# Substitutions in a nanobody against a gamma-glutamylcyclotransferase AIG2-like protein

The target was a gamma-glutamylcyclotransferase AIG2-like domain-containing protein from Flavobacteriaceae.

Target sequence: MHVFVYGTLMNDFKNSIAEFLRNNSTFIGKGITNGEIYDLGSFPGAVFDENSFNTIYGEVYKITSNIEAVISALDTYEGINDPTFNYYEKKEAFIQVHTTQIKASVYHFKKCPNGFKRIESGDYSKYLDSF

Starting nanobody sequence: EVQLVESGGGLVQPGGSLRLSCAASGFKFRRYAMSWVRQAPGKGLEWIGRIYARGTTQYNPSLESLVTISRDNSKNTLYLQMNSLRAEDTATYYCAREHYKAPRPGDLEALDVWGQGTTVTVSS

Here is the predicted structure of the unmutated complex.
């Protein structure tokens, strides 16, 4: 089971869910995929779109232990099936890692992105560091 | 260790102004939304407002005309400017770091790190 993270679950961010993911996973590498990423305030939202000319940067992990518990924790953190926090849906996307494509689970921003600032670089940690 | 330290509290006369500071250390301050919260003697916690990493703010509507939140990411410092202070503004003022998934303004359970507070007394 591979997951691609592009926001607050990346290695540069310190939170307990991100640590739970990393402690139960192998880091496969930094990855890129097609789409746009938006600043939603305290967290980002990525619209994965294979037809986009824009790029999303992130990290790919292979979950190797406590798989169901890790997936459940990630889904809860991202509000999957939560009617009060429903910004994301789970999808699969192909992620380019070095010379390889990896099919991974992603948390796709499912709301209309109008009114949110697009992160032009596609790189959430670099975007936050620019302020 | 992650730490938030408020300063700038004290005694101020009604109608006066005060600027509180919150020094952050042990984490990447510029990456977090931050909040100010206050607690008047014998009362519950009252959320004042939040500021995002990019500098935009949201305020408790009842306090919006009285306060301004700002941040200086190069100094890892959060600020609260208060004007036209009244006796009811007497409280302990806390800065707090928001958990990344805090979509609602005023959700105090989304605040994962708190300072010890600084006391403001508005009295003639």

All structures and binding effects described here were computed, and would need to be confirmed by experiment.

## CDR1 and CDR2 at the target's C-terminal end

Against the starting parent sequence, R30M in CDR1 (numbered sequentially along the chain) was predicted to lose heavily on binding. Arg30 had rested against target Asp129 and hydrogen-bonded to the backbone of target Asp129 and Phe131. A methionine side chain cannot donate such bonds, which may explain the loss, although the variant could not be placed reliably on the target.

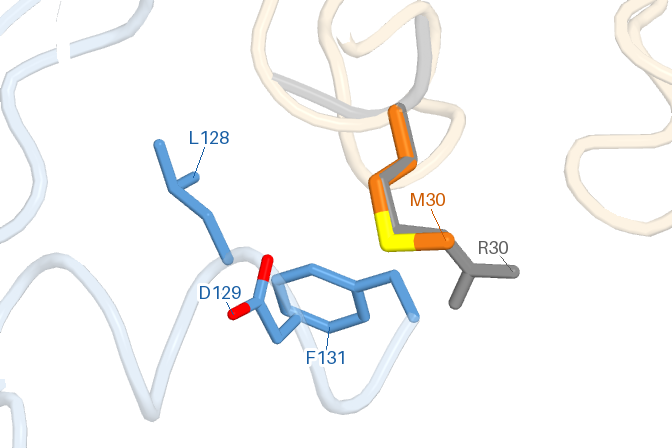
R30M overlaid on the parent's pose, with the old side chain in gray, the new one in orange and target Leu128, Asp129 and Phe131 in blue. Here and below, any dashes link polar atoms that lie close in one sampled model; the text counts only contacts that most of the models share.

The A53P variant's affinity was estimated to be higher than that of the parent sequence. Ala53 in CDR2 had only grazed target Leu128 and Phe131, whereas proline settled against Leu128. Binder Tyr52 also gained contact with target Ser42, while binder Pro103 lost contact with target Tyr87. Proline adds a little nonpolar surface and restricts the backbone, and either could have helped. A53P was carried forward.

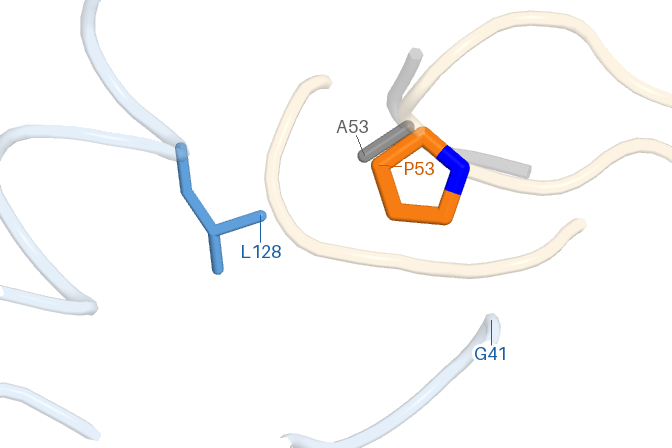
A53P with target Gly41 and Leu128.

For P53N, the predicted consequence for complex formation was a loss. The substitution removed the proline that lay against target Leu128, and no dependable binding geometry emerged. A polar amide is probably a poor partner for that leucine, and Pro53 was kept.

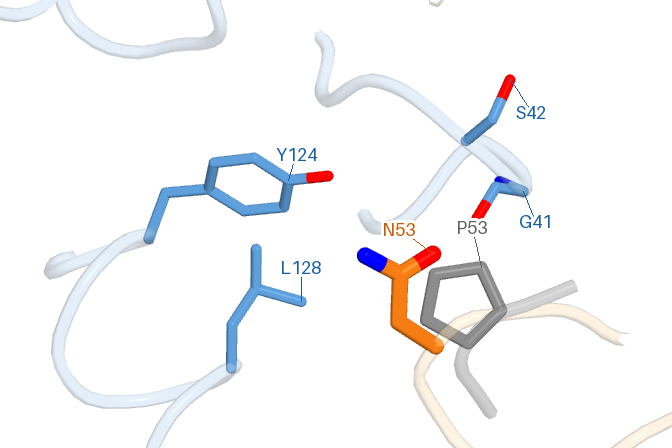
P53N with target Gly41, Ser42, Tyr124 and Leu128.

## CDR1 and CDR3 at the target's N-terminal loop

Modelled binding moved sharply downward from the parent sequence after Y32L. Tyr32 in CDR1 had made only marginal contact with target Lys14, yet the leucine variant's position on the target was uncertain. So light a contact does not explain the size of the loss; the aromatic ring may instead have supported the binder's own loops.

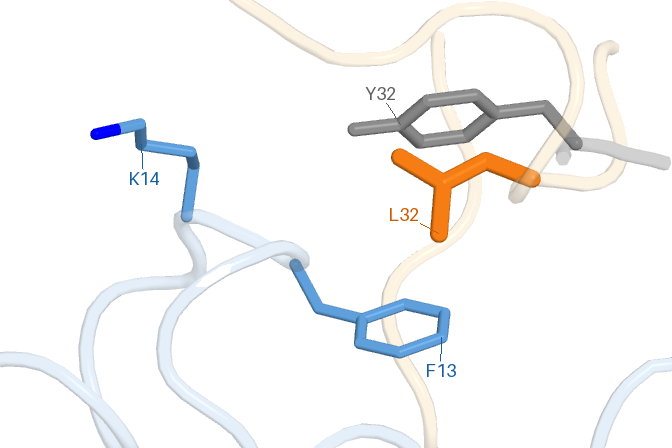
Y32L with target Phe13 and Lys14.

Compared with the parent sequence, Y100T in CDR3 likely lost on binding, according to the prediction. Tyr100 had lain against target Thr8 and Phe13. Threonine kept the first contact, gave up the second and hydrogen-bonded to target Asn15 and Tyr77. Elsewhere, binder Arg31 traded its bond to the backbone of target Asp12 for a backbone bond and packing at target Ser125, and binder Arg97 bonded to the backbone of target Lys14. The new polar contacts apparently did not make up for the aromatic ring.

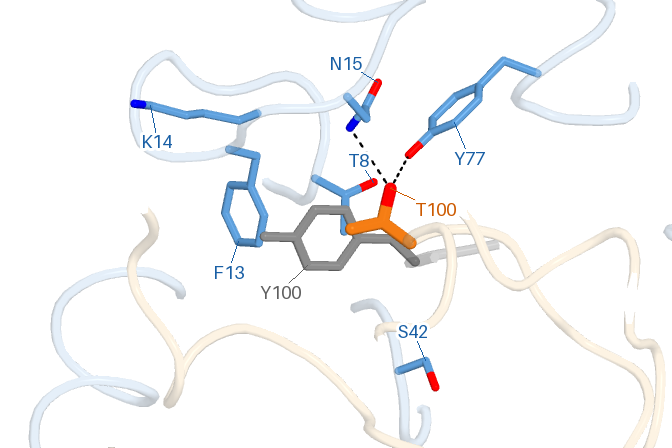
Y100T with target Thr8, Phe13, Asn15 and Tyr77 among the surrounding residues.

The affinity of the Y100L variant was estimated to be lower than the parent's. Leucine preserved the contacts with target Thr8 and Phe13 and added one with Asn15, so the contacts alone did not account for the result. A flat ring may fit beside target Phe13 better than a branched side chain does. Tyr100 was retained.

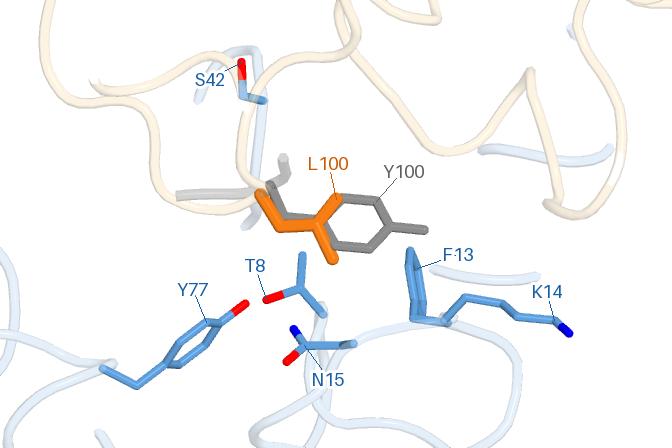
Y100L with nearby target residues including Thr8, Phe13 and Asn15.

## CDR1 and CDR2 around target Leu128 and Gly41

The computed effect of R31L on complex formation was a large loss. Arg31 in CDR1 had linked two distant stretches of the target chain through salt bridges to Asp12 and Asp129. It had also hydrogen-bonded to the Asp12 backbone and lain against target Asp12, Phe13 and Leu128. The variant gave no trustworthy complex, plausibly because leucine offers nonpolar surface but nothing to pair with the two carboxylates.

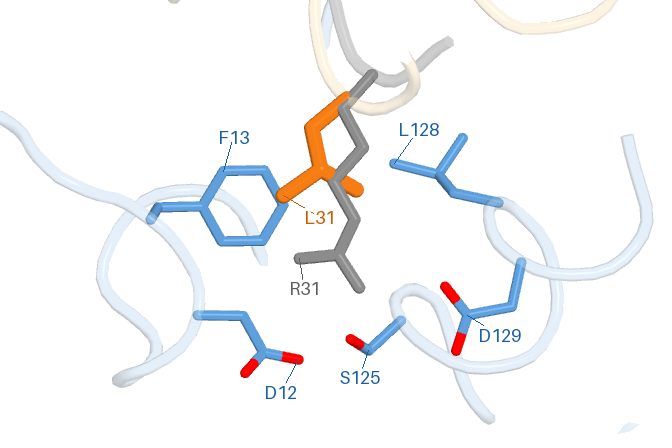
R31L with target Asp12, Phe13, Ser125, Leu128 and Asp129.

After P53Y in CDR2, predicted binding fell far below that of the parent sequence. Proline had fitted against target Leu128, whereas the tyrosine variant could not be positioned with confidence. Taken with the alanine and asparagine results, this suggested a site suited to a compact nonpolar residue, with too little room for a large ring.

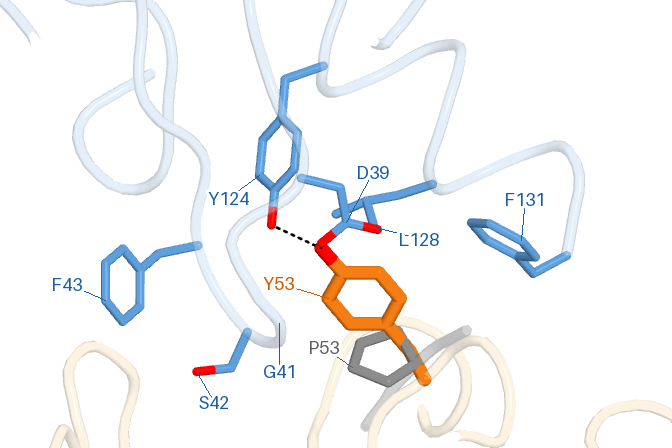
P53Y with surrounding target residues including Asp39, Phe43, Tyr124, Leu128 and Phe131.

Against the parent sequence, Y52F in CDR2 was predicted to win on binding. Phenylalanine met target Gly41 and Ser42 just as tyrosine had, so no change in contacts explained the gain. One possibility is that the tyrosine hydroxyl was partly shielded from water without finding a good hydrogen-bond partner. Y52F joined A53P in the parent sequence.

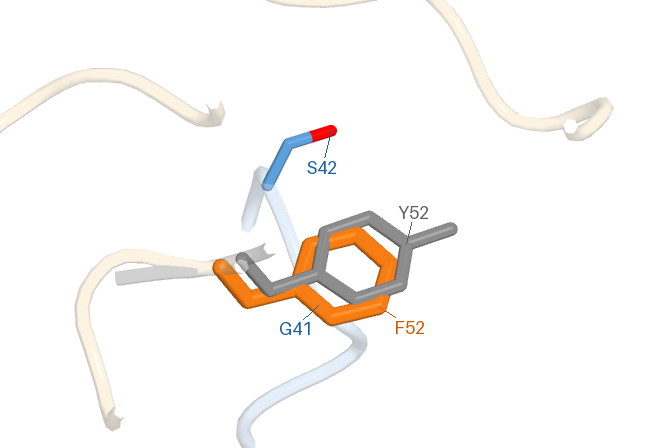
Y52F with target Gly41 and Ser42.

The R54V variant's affinity was estimated to be close to that of the parent sequence. Arg54 in CDR2 had formed a salt bridge with target Asp39 and leaned on target Lys117 and Phe131. Valine instead made nonpolar contact with target Tyr127 and Phe131. Binder Arg31 lost its bond to the backbone of target Asp12, and binder Pro53 its contact with target Leu128. Hydrophobic packing may have roughly offset these losses and the missing salt bridge. The parent kept Arg54.

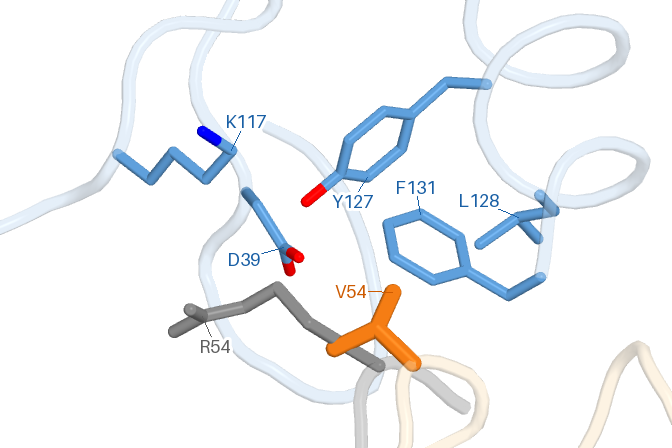
R54V with target Asp39, Lys117, Tyr127, Leu128 and Phe131.

## CDR3 at the target's aromatic patch

For P103Y, the predicted consequence for complex formation was a gain. Pro103 had contacted target Phe43, Phe85 and Tyr87 in this parent. Tyrosine kept those partners and also reached target Thr84, with which it both packed and formed a hydrogen bond. The bond from binder Arg31 to the backbone of target Asp12 was lost, as was the contact of binder Phe52 with target Ser42. A larger ring among aromatic neighbors, together with the new bond, probably outweighed these changes. P103Y was carried forward.

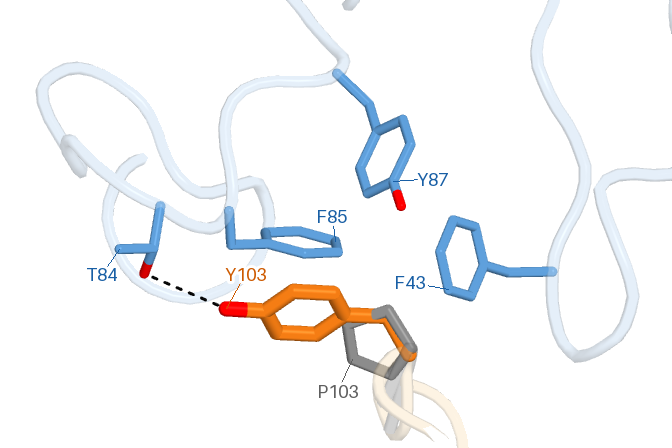
P103Y with target Phe43, Thr84, Phe85 and Tyr87.

## CDR1 and CDR3 beside target Phe13 and Lys14

In the model, Y32D moved binding steeply downward relative to the parent sequence. Tyr32 had brushed target Lys14, and aspartate held no consistent contact with the target. Binder Lys28 lost its salt bridge and backbone hydrogen bond to target Asp12, although binder Arg30 and Arg31 gained bonds to the backbone of target Phe131 and Asp12, respectively. Since both a nonpolar and an acidic replacement fared badly, the tyrosine itself may help to shape CDR1.

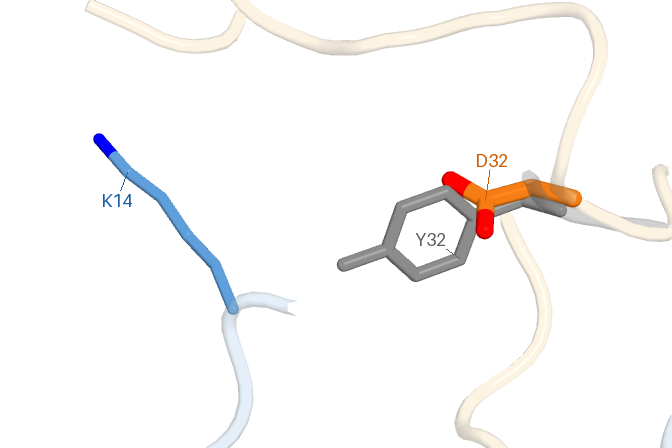
Y32D with target Lys14.

Set against the parent sequence, Y100R was expected to lose on binding by a wide margin. Arginine gave up tyrosine's contacts with target Thr8 and Phe13 and only skimmed target Tyr77. Binder Gly26 gained a hydrogen bond to target Lys14, and binder Arg31 added contacts with target Asp12 and Ser125. However, binder Lys28, Arg50 and Arg54 lost interactions with target Asp12, Ser42 and Lys117, respectively. A flexible, charged side chain appeared ill suited to the surface that the ring had covered.

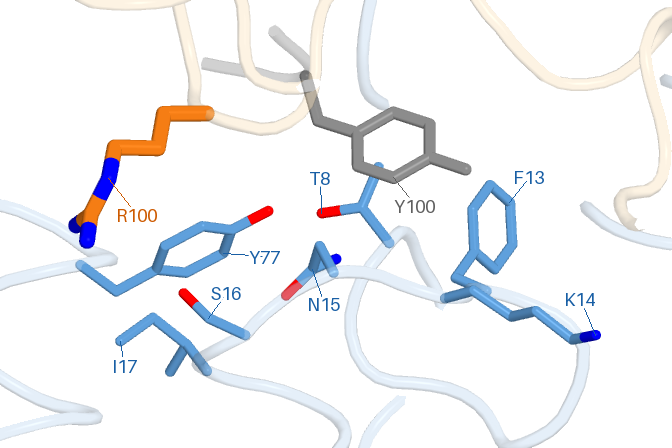
Y100R with target Thr8, Phe13, Tyr77 and neighboring residues.

## CDR3 along the target's loops

The computed result of E98I was a large loss in complex formation. Glu98 had been in slight contact with target Ser42, and isoleucine found no lasting partner on the target. Binder Arg50 lost its hydrogen bond to target Ser42, while binder Arg30, Arg31 and Tyr103 gained interactions with target Asp129, Asp12 and Thr84, respectively. The glutamate may have held Arg50 or CDR3 in position, though the contacts did not establish this.

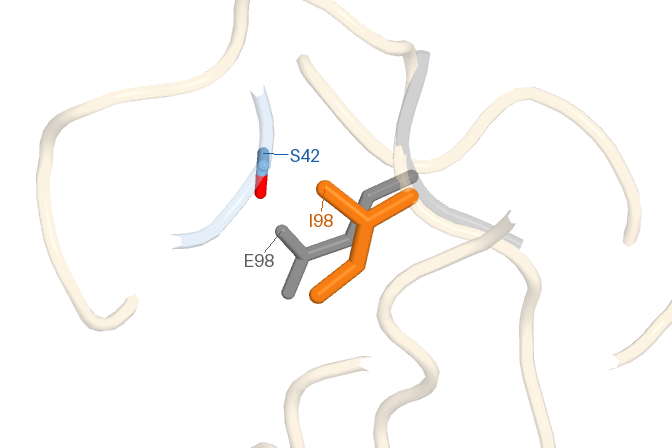
E98I with target Ser42.

Modelled binding moved neither clearly up nor down from the parent sequence after R104K. Arg104 had only just reached target Thr84, and lysine made no persistent contact. The tie was consistent with a peripheral position and a substitution that preserved the charge. The parent kept Arg104.

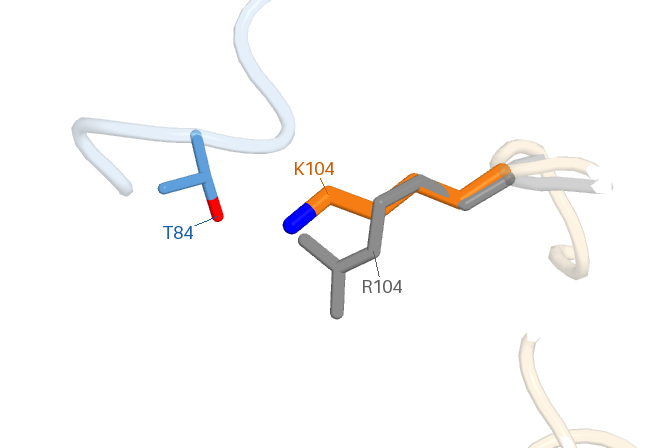
R104K with target Thr84.

Against the parent sequence, Y100S was predicted to lose substantially on binding. Serine stayed in contact with target Thr8 but, unlike tyrosine, did not reach Phe13. Binder His99 gained contact with target Tyr77, and binder Lys101 bonded to target Tyr88. Meanwhile, binder Lys28 lost its bond to the backbone of target Asp12, and binder Tyr103 lost its bond to target Thr84 and its contact with Tyr87. Like the other replacements at position 100, serine pointed to a preference for the aromatic ring.

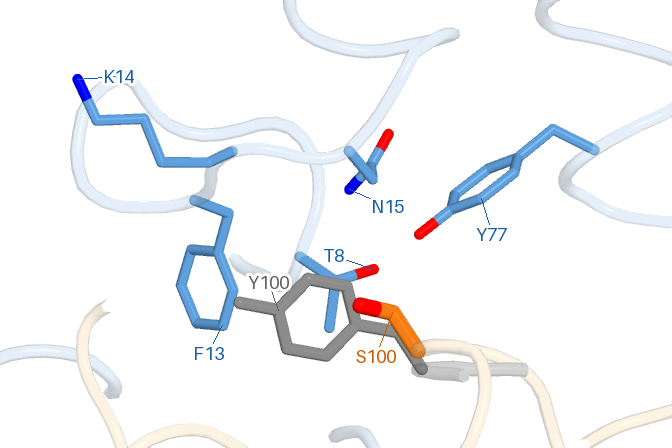
Y100S with target Thr8, Phe13, Lys14, Asn15 and Tyr77.

## The interface as a whole

The best design combined Y52F, A53P and P103Y, and was predicted to bind far better than the starting nanobody, with a confidently modelled interface.

Final sequence: EVQLVESGGGLVQPGGSLRLSCAASGFKFRRYAMSWVRQAPGKGLEWIGRIFPRGTTQYNPSLESLVTISRDNSKNTLYLQMNSLRAEDTATYYCAREHYKAYRPGDLEALDVWGQGTTVTVSS

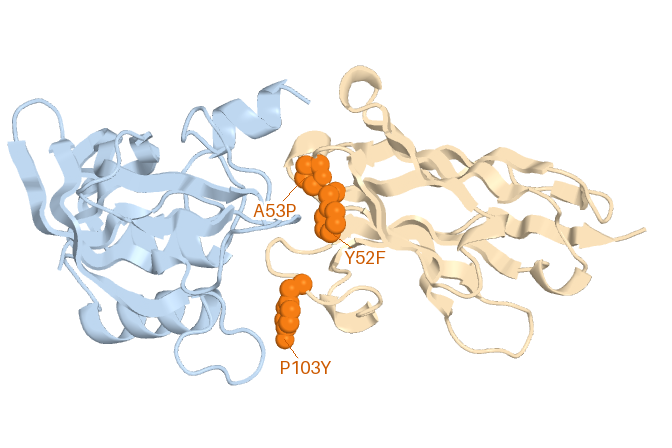
The final complex, with the target in pale blue, the binder in pale orange and the side chains of binder Phe52, Pro53 and Tyr103 as orange spheres.

The predictions favored basic side chains in CDR1. Binder Arg31 bridged target Asp12 and Asp129, binder Arg30 bonded to the Asp129 backbone, and binder Lys28, which was not varied, paired with Asp12. In CDR2 they favored phenylalanine at position 52 against target Gly41 and a compact proline at 53 against target Leu128. Position 54 accepted either arginine or valine, and the peripheral position 104 in CDR3 either arginine or lysine.

Elsewhere in CDR3, the predictions favored tyrosine at 100 against target Thr8 and Phe13, and tyrosine at 103 against target Phe43, Thr84, Phe85 and Tyr87. Binder Lys101 formed a salt bridge with target Glu78, and binder Arg50 and Asn73 hydrogen-bonded to target Ser42 and the Phe131 backbone, respectively, but these positions were not tested.

The predictions argued against nonpolar replacements for the binder's arginines at 30 and 31, polar or bulky residues at 53, and nonaromatic residues at 100, even where these added contacts. They also favored keeping binder Tyr32 and Glu98, whose replacement was costly although both made little direct contact with the target.